# Designing a minibinder for a bacterial HD-GYP domain-containing protein

Target sequence: MEARDPYTAGHQRRVSELATRIAREMGLPDEQAIGIQLAAAIHDLGKIRIPAEILSKPGRLSSIEFQLMQTHAQAGYDILKDVAFPWPIATIILQHHERLDGSGYPQGLKEDQILLESKIVAVADVVEAMSSHRPYRPSLGIDMALDEIERNRGTHYAPEVVDVCIKLFREQGYQVSA

Starting binder, 66 residues: MSEKLKKLFEMFEKYPNPEARFAIALIAAALMNPDAYDKLYDKLMKGGDPEEIKKAIQEFIEEVMQ

Co-folded model of the target and the binder:
């Protein structure tokens, strides 16, 4: 685990941009796309409840420390669950690490239990995180990210979201912003 | 846009939990512009003094409300 959020505000902003673009390419209503935009912009909010020593720890996290890091999805939900947003922001944040086959966290939800908005943010989060992992080889990072979502299409990631995301990068020239 | 920001600030007034208030401010900043968002996010993630975070949120609100 790298130091405290090495992706910074840039990571969440870039995830928000990609998730929003996916939503609009899918033809979702404008209000729904706004909800996706905003949820993605704060999807890691729960990290404010992770001890700074763990967030900024150099090297590998222990198994228990990694499990604590995984709690950020639930923590973000807990911070926002009572706020009466007109968008399901707390739920999207809760679910953004869920995977269609039930292998995700924190609840282990399966496809029919996961919001479409959450499925979109999940794909955008994975793609941004993997593409930024290779700063010296940006085209390689994007190729690896697209390979990940393609390989796990239908098992981890919603096929309709994957297909739009791949089209954006490979056919329409989408570029992850700085 | 202006109407959504107004509703967010009304929510801000209702919720005394500092974490929720900060999240509402971040959402408002995300609606406005990336520079405002980046400034507020950095204050939180650098683990700043709670009073500096509160001041940063207040300055953001004043900037938006003019």
């Amino acid at each position: 685990m790298e130091a405290r959020d090495p992706y910074t505000a840039g990571h969440q902003r870039r995830v928000s941009e990609l998730a929003t673009r996916i939503a609009r390419e899918m033809g979702l209503p404008d209000e729904q796309a706004i909800g996706i935009q905003l949820a993605a912009a704060i999807h890691d909010l729960g990290k404010i409840r992770i001890p700074a020593e763990i967030l900024s720890k150099p090297g590998r996290l222990s198994s228990i420390e990694f499990q604590l890091m995984q709690t950020h999805a639930q923590a973000g939900y807990d911070i926002l669950k009572d706020v009466a947003f007109p968008w399901p922001i707390a739920t999207i944040i809760l679910q953004h690490h869920e995977r269609l086959d039930g292998s995700g966290y924190p609840q282990g939800l399966k496809e029919d239990q996961i919001l479409l908005e959450s499925k979109i943010v999940a794909v955008a989060d994975v793609v941004e995180a993997m593409s930024s992992h290779r700063p010296y080889r940006p085209s390689l990072g994007i190729d690896m990210a697209l390979d990940e979502i393609e390989r796990n299409r239908g098992t981890h990631y919603a096929p309709e979201v994957v297909d739009v995301c791949i089209k954006l990068f490979r056919e329409q020239g989408y570029q992850v912003s700085a | 846009m202006s109407e959504k920001l107004k509703k967010l600030f009304e929510m801000f007034e209702k919720y005394p939990n500092p974490e929720a208030r900060f999240a509402i401010a971040l959402i408002a900043a995300a609606l406005m512009n990336p520079d405002a968002y980046d400034k507020l996010y950095d204050k939180l993630m650098k683990g700043g003094d709670p009073e500096e975070i509160k001041k940063a949120i207040q300055e953001f609100i004043e900037e938006v409300m003019q």

All structures here are computer models, and all binding effects are predicted from them, not measured.

## The second helix and its nonpolar partners

What happens on changing the binder's alanine 23 to glutamate and isoleucine 27 to methionine? Ala23 rests against target Leu45 and Leu80, and Ile27 against target Leu38, Ile42 and Phe85.

Result: Predicted affinity is far lower, with no reliable placement of the binder. Burying a charge among leucines is a likely cost.

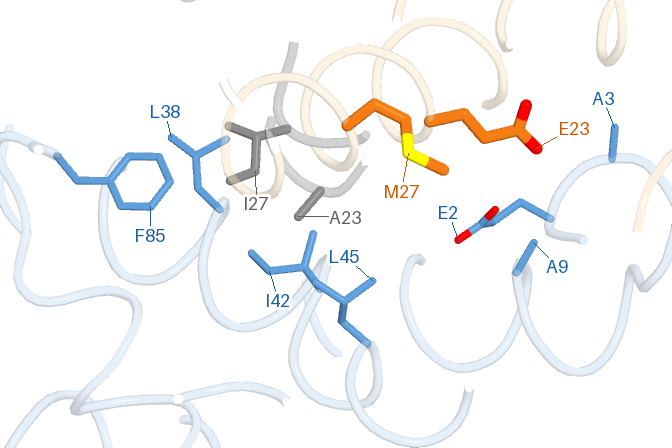
Positions 23 and 27 change to glutamate and methionine near target Leu38, Ile42, Leu45 and Phe85, with old side chains gray, new ones orange and target residues blue. Throughout, dashed lines are the polar contacts of just the one model drawn; only those that persist from model to model count as bonds in the text.

What about tyrosine 15 to arginine, alanine 20 to isoleucine, isoleucine 24 to phenylalanine and isoleucine 27 to valine? Tyr15 hydrogen-bonds to the target backbone at Asp82 and Ala84, Ala20 skims target Ile79, Leu80 and Val83, and both isoleucines meet target Phe85.

Result: This candidate scores below the starting design. Ile20 reaches target Val83, but Arg15 and Phe24 make no lasting contact, and Val27 loses target Phe85. These losses probably outweigh the gains.

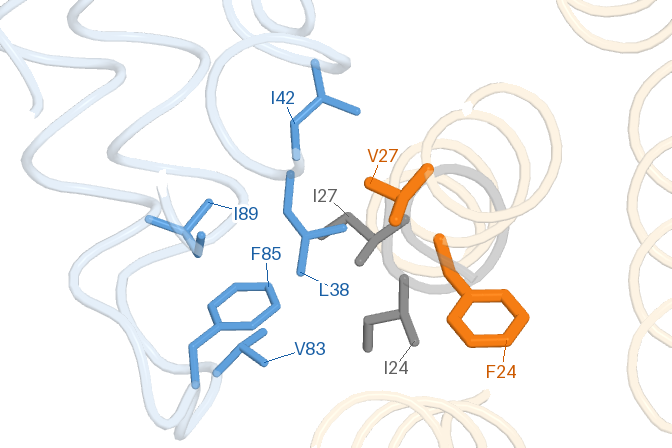
Valine 27 and phenylalanine 24 replace isoleucines near target Leu38, Ile42 and Phe85.

Does it help to change alanine 23 to serine and tyrosine 37 to phenylalanine? Ala23 lies against the target's leucines, while Tyr37 hydrogen-bonds to target Gln12 and the backbone of Ala41.

Result: Predicted binding is greatly reduced, and the model cannot dock the binder convincingly. Phenylalanine lacks tyrosine's hydrogen-bonding hydroxyl, and serine brings a polar group to a greasy site, so either could be responsible.

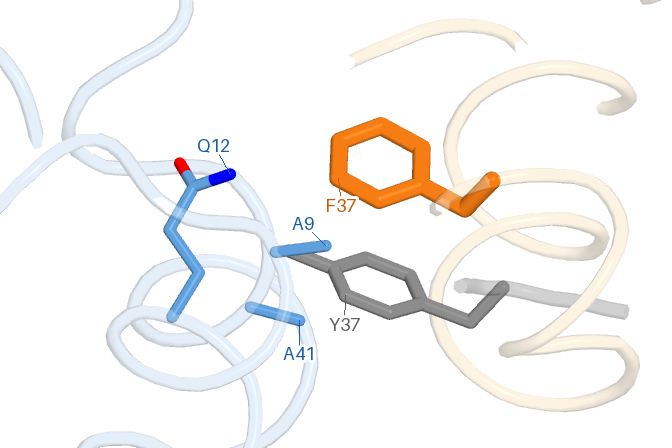
Tyrosine 37 becomes phenylalanine beside target Ala9, Gln12 and Ala41.

How do alanine 23 to glutamine and lysine 46 to tyrosine fare? Ala23 touches target Leu45 and Leu80, whereas Lys46 has no regular partner on the target.

Result: The candidate comes out behind in the prediction. The binder sits differently, with Gln23 against target Ile42 and Leu45 and Tyr46 unengaged. The original arrangement may lack room for glutamine.

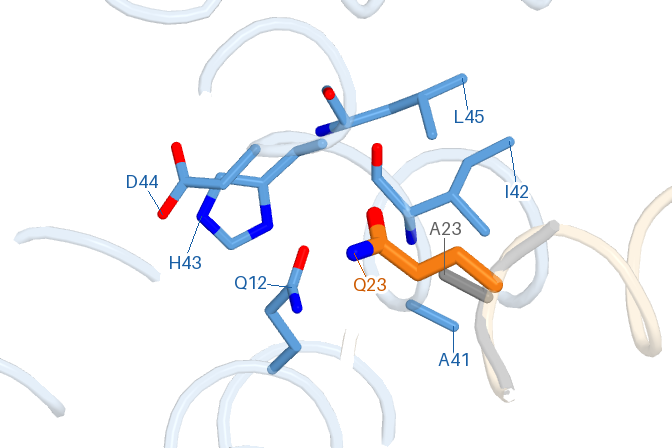
Alanine 23 becomes glutamine near target Ile42 and Leu45, with the earlier binder superimposed on the new pose.

## The third helix and the surrounding contacts

What follows from tyrosine 15 to isoleucine, leucine 31 to isoleucine, tyrosine 37 to isoleucine and aspartate 38 to tyrosine? Both original tyrosines hydrogen-bond to the target, Leu31 touches target Leu38, and Asp38 forms a salt bridge with target Arg13.

Result: The substitutions are expected to reduce affinity sharply, and no dependable complex emerges. Removing the tyrosine hydrogen bonds and a charge pair together probably leaves too little to orient the binder.

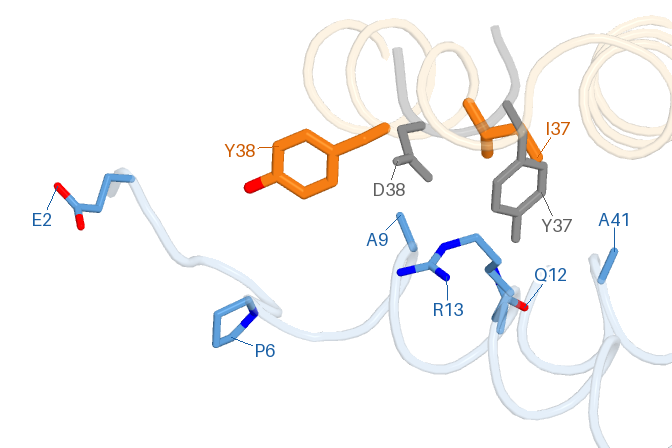
Tyrosine 38 and isoleucine 37 replace aspartate and tyrosine near target Gln12, Arg13 and Ala41.

What if glutamate 19 goes to valine and alanine 20 to tyrosine? Glu19 pairs with target Arg49 and leans on target Ile48 and Ile79, while Ala20 only grazes the surface.

Result: The candidate falls far behind in the prediction, its position uncertain. Valine cannot form the salt bridge, and a tyrosine ring may crowd the neighboring site.

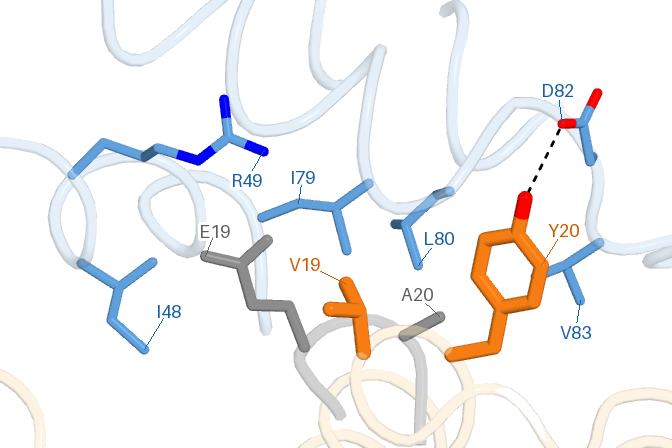
Valine 19 and tyrosine 20 replace glutamate and alanine near target Arg49, Ile79 and Val83.

Now what of methionine 11 to serine and tyrosine 41 to lysine? Met11 covers target Ala84 and Phe85, and Tyr41 lies on target Thr8 and Ala9.

Result: Predicted affinity drops steeply, and the model settles on no trustworthy arrangement. Both substitutions give up nonpolar surface, a plausible cause.

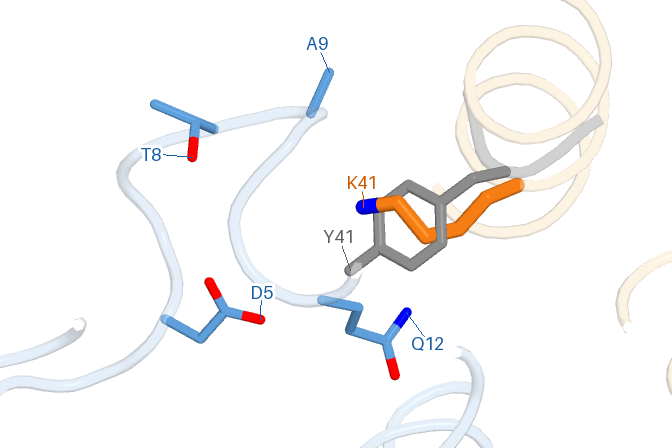
Tyrosine 41 becomes lysine near target Thr8 and Ala9.

How does the binder respond to alanine 30 to proline and leucine 44 to valine? Ala30 brushes target Gln37, Leu38 and Ala41, and Leu44 makes no consistent target contact.

Result: It scores far below the starting design and cannot be placed with confidence. Proline lacks the backbone NH needed for helical hydrogen bonding, so it may distort the second helix.

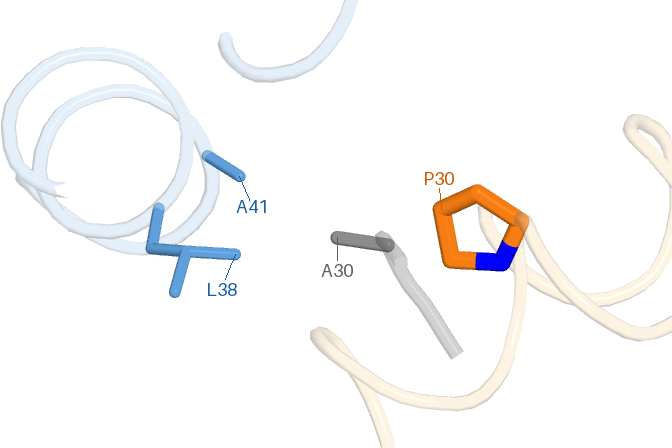
Alanine 30 becomes proline opposite target Leu38 and Ala41.

## The first helix and the adjoining helical faces

What comes of lysine 4 to histidine and alanine 30 to isoleucine? Lys4 forms a salt bridge with target Glu31 and touches target Ile34 and Trp87, while Ala30 scarcely reaches the target.

Result: Predicted binding is greatly improved, making this the best design so far and the base for further substitutions. His4 hydrogen-bonds to target Glu31 and rests on Trp87, Ile30 presses on target Ala41, and binder Pro34 now meets target Arg13. Isoleucine may fill a gap, and histidine may suit a mixed polar and aromatic site, but their contributions cannot be separated.

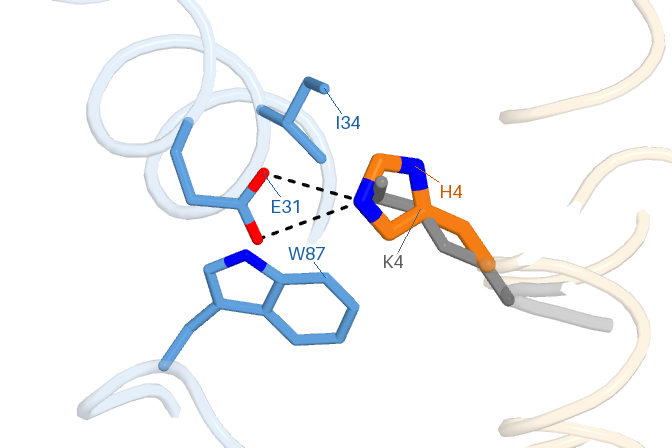
Lysine 4 becomes histidine beside target Glu31, Ile34 and Trp87.

What is the effect of glutamate 19 to aspartate, phenylalanine 22 to valine, alanine 23 to glutamate and aspartate 38 to leucine? Glu19 and Asp38 pair with target Arg49 and Arg13, respectively, and Phe22 and Ala23 touch target Leu45.

Result: Predicted affinity is much lower than for the best design so far, with no credible docking. Likely costs include a shorter acid at 19, a buried charge at 23 and a lost salt bridge at 38.

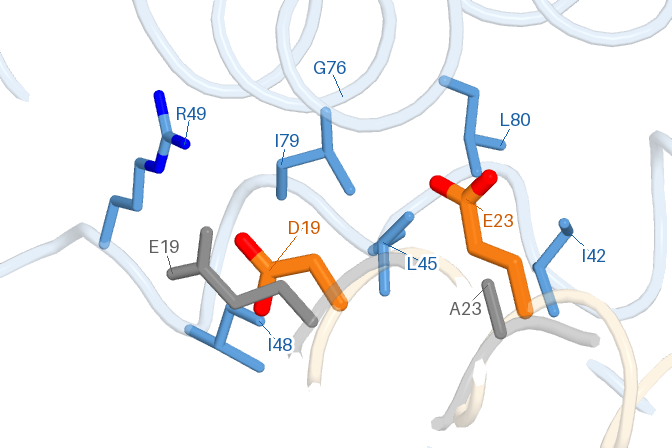
Glutamate 23 and aspartate 19 appear near target Leu45, Arg49 and Leu80, with the candidate superimposed on the earlier pose.

Do isoleucine 30 to leucine and methionine 45 to phenylalanine matter? Ile30 contacts target Ala41, and Met45 lightly touches target Asp5.

Result: Predicted binding is essentially unchanged, and neither substitution is kept. Leu30 meets target Gln37 and Ala41, and Phe45 reaches target Tyr7 and Ile48. Position 30 seems to accept either branched side chain, and the added contacts bring no evident benefit.

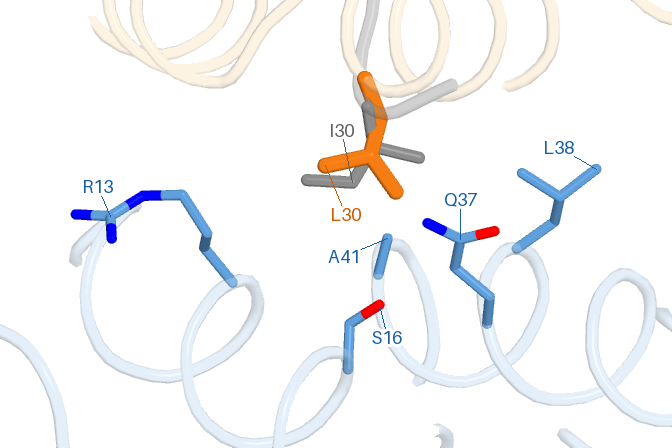
Isoleucine 30 becomes leucine near target Gln37 and Ala41.

What about methionine 11 to histidine and alanine 20 to lysine? Met11 now spans target Val83, Ala84 and Phe85, while Ala20 skims target Ile79, Leu80 and Val83.

Result: The candidate scores below the best design so far. Lys20 gains a salt bridge to target Asp82 and a hydrogen bond to the Ile79 backbone, but His11 disengages and binder Tyr15 loses its hold on target Asp82. The new polar contacts apparently cannot make up for those displaced.

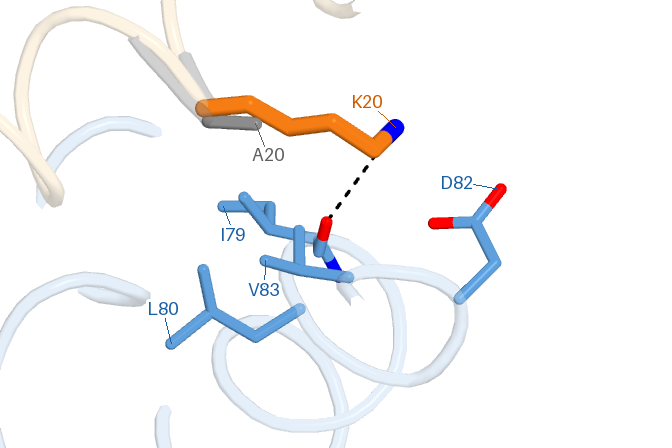
Alanine 20 becomes lysine near target Ile79, Asp82 and Val83.

How do histidine 4 to leucine and leucine 26 to methionine compare? His4 engages target Glu31 and Trp87, and Leu26 sits against target Ile42.

Result: Together they are expected to reduce affinity greatly. Leu4 keeps target Trp87 but cannot hydrogen-bond to Glu31, Met26 makes only glancing contact, and binder Leu31 loses target Leu38. Both the missing bond and the looser packing may contribute.

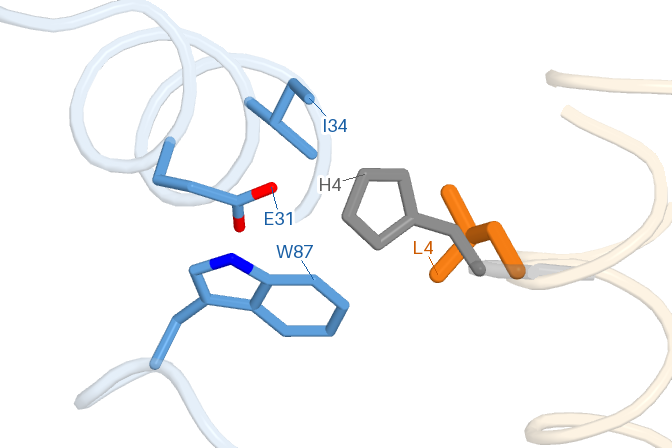
Histidine 4 becomes leucine beside target Glu31, Ile34 and Trp87.

## Around target Arg13, Leu38 and Leu45

What happens with phenylalanine 22 to methionine and proline 34 to glycine? Phe22 lies on target Leu45, and Pro34 on target Arg13.

Result: This candidate comes out ahead in the prediction, and both substitutions carry forward. Met22 only grazes target Ile48, and Gly34 target Arg13, although binder Met45 gains contact with target Ile48. The contacts do not readily explain the improvement.

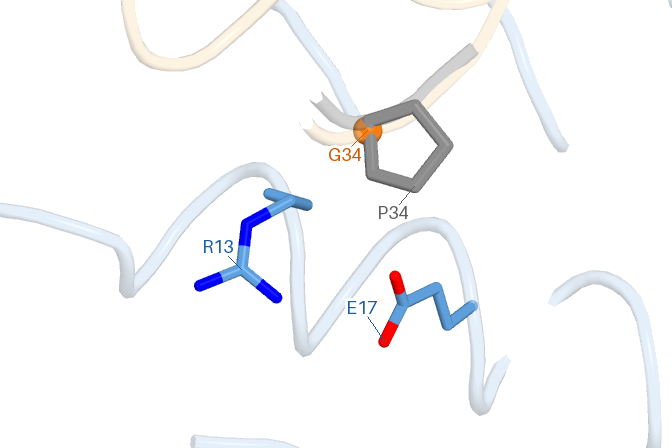
Proline 34 becomes glycine near target Arg13 and Glu17.

What follows from isoleucine 27 to glutamine, alanine 28 to valine, glycine 48 to lysine and glutamine 58 to serine? Ile27 nestles against target Leu38, Ile42 and Phe85, and the others have no persistent target contact.

Result: Predicted affinity is higher, and all four substitutions are kept. Gln27 preserves that packing and adds a hydrogen bond to the backbone of target Leu38, while Val28, Lys48 and Ser58 remain unengaged. Binder Lys7 also gains a salt bridge with target Glu31. Glutamine may help by finding a partner for its amide, though no candidate tests it alone.

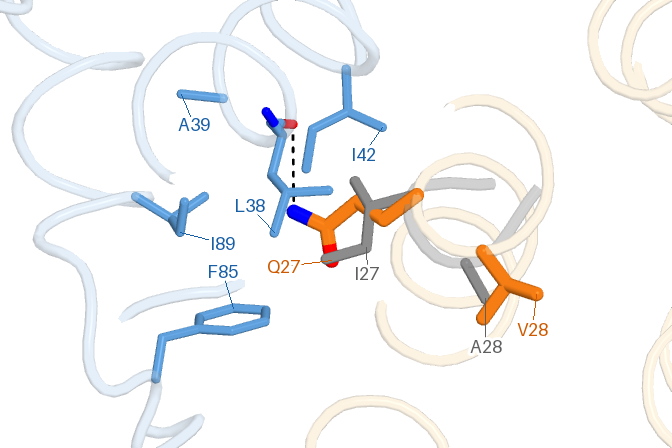
Glutamine 27 and valine 28 replace isoleucine and alanine near target Leu38, Ile42 and Phe85.

## What the target favors

That candidate is the best overall, scoring far above the starting design with a confidently modelled interface.

Final sequence: MSEHLKKLFEMFEKYPNPEARMAIALQVAILMNGDAYDKLYDKLMKGKDPEEIKKAISEFIEEVMQ

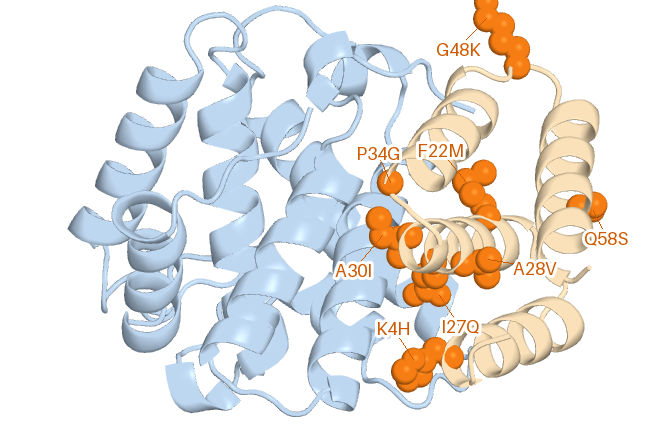
The final complex shows the target in pale blue, the binder in pale orange and the substituted side chains as orange spheres.

Since substitutions come in groups, each preference is an inference. The predictions favor nonpolar cover for target Leu38, Ile42, Leu45, Leu80 and Phe85, supplied by binder Leu8, Met11, Ala23, Ile24, Leu26 and Leu31. Position 23 appears to need a small nonpolar side chain, position 30 suits isoleucine or leucine, and position 27 accommodates a glutamine that both packs and hydrogen-bonds.

Around this patch, they favor matched polar groups: binder His4 and Lys7 for target Glu31, binder Glu19 for target Arg49, and binder Asp38 for target Arg13. Tyrosines at binder positions 15 and 37 supply hydrogen bonds to the target backbone.

They argue against polar or charged replacements at binder positions 11 and 23, proline within the second helix, and giving up those tyrosines, those acids or the hydrogen-bonding group at position 4.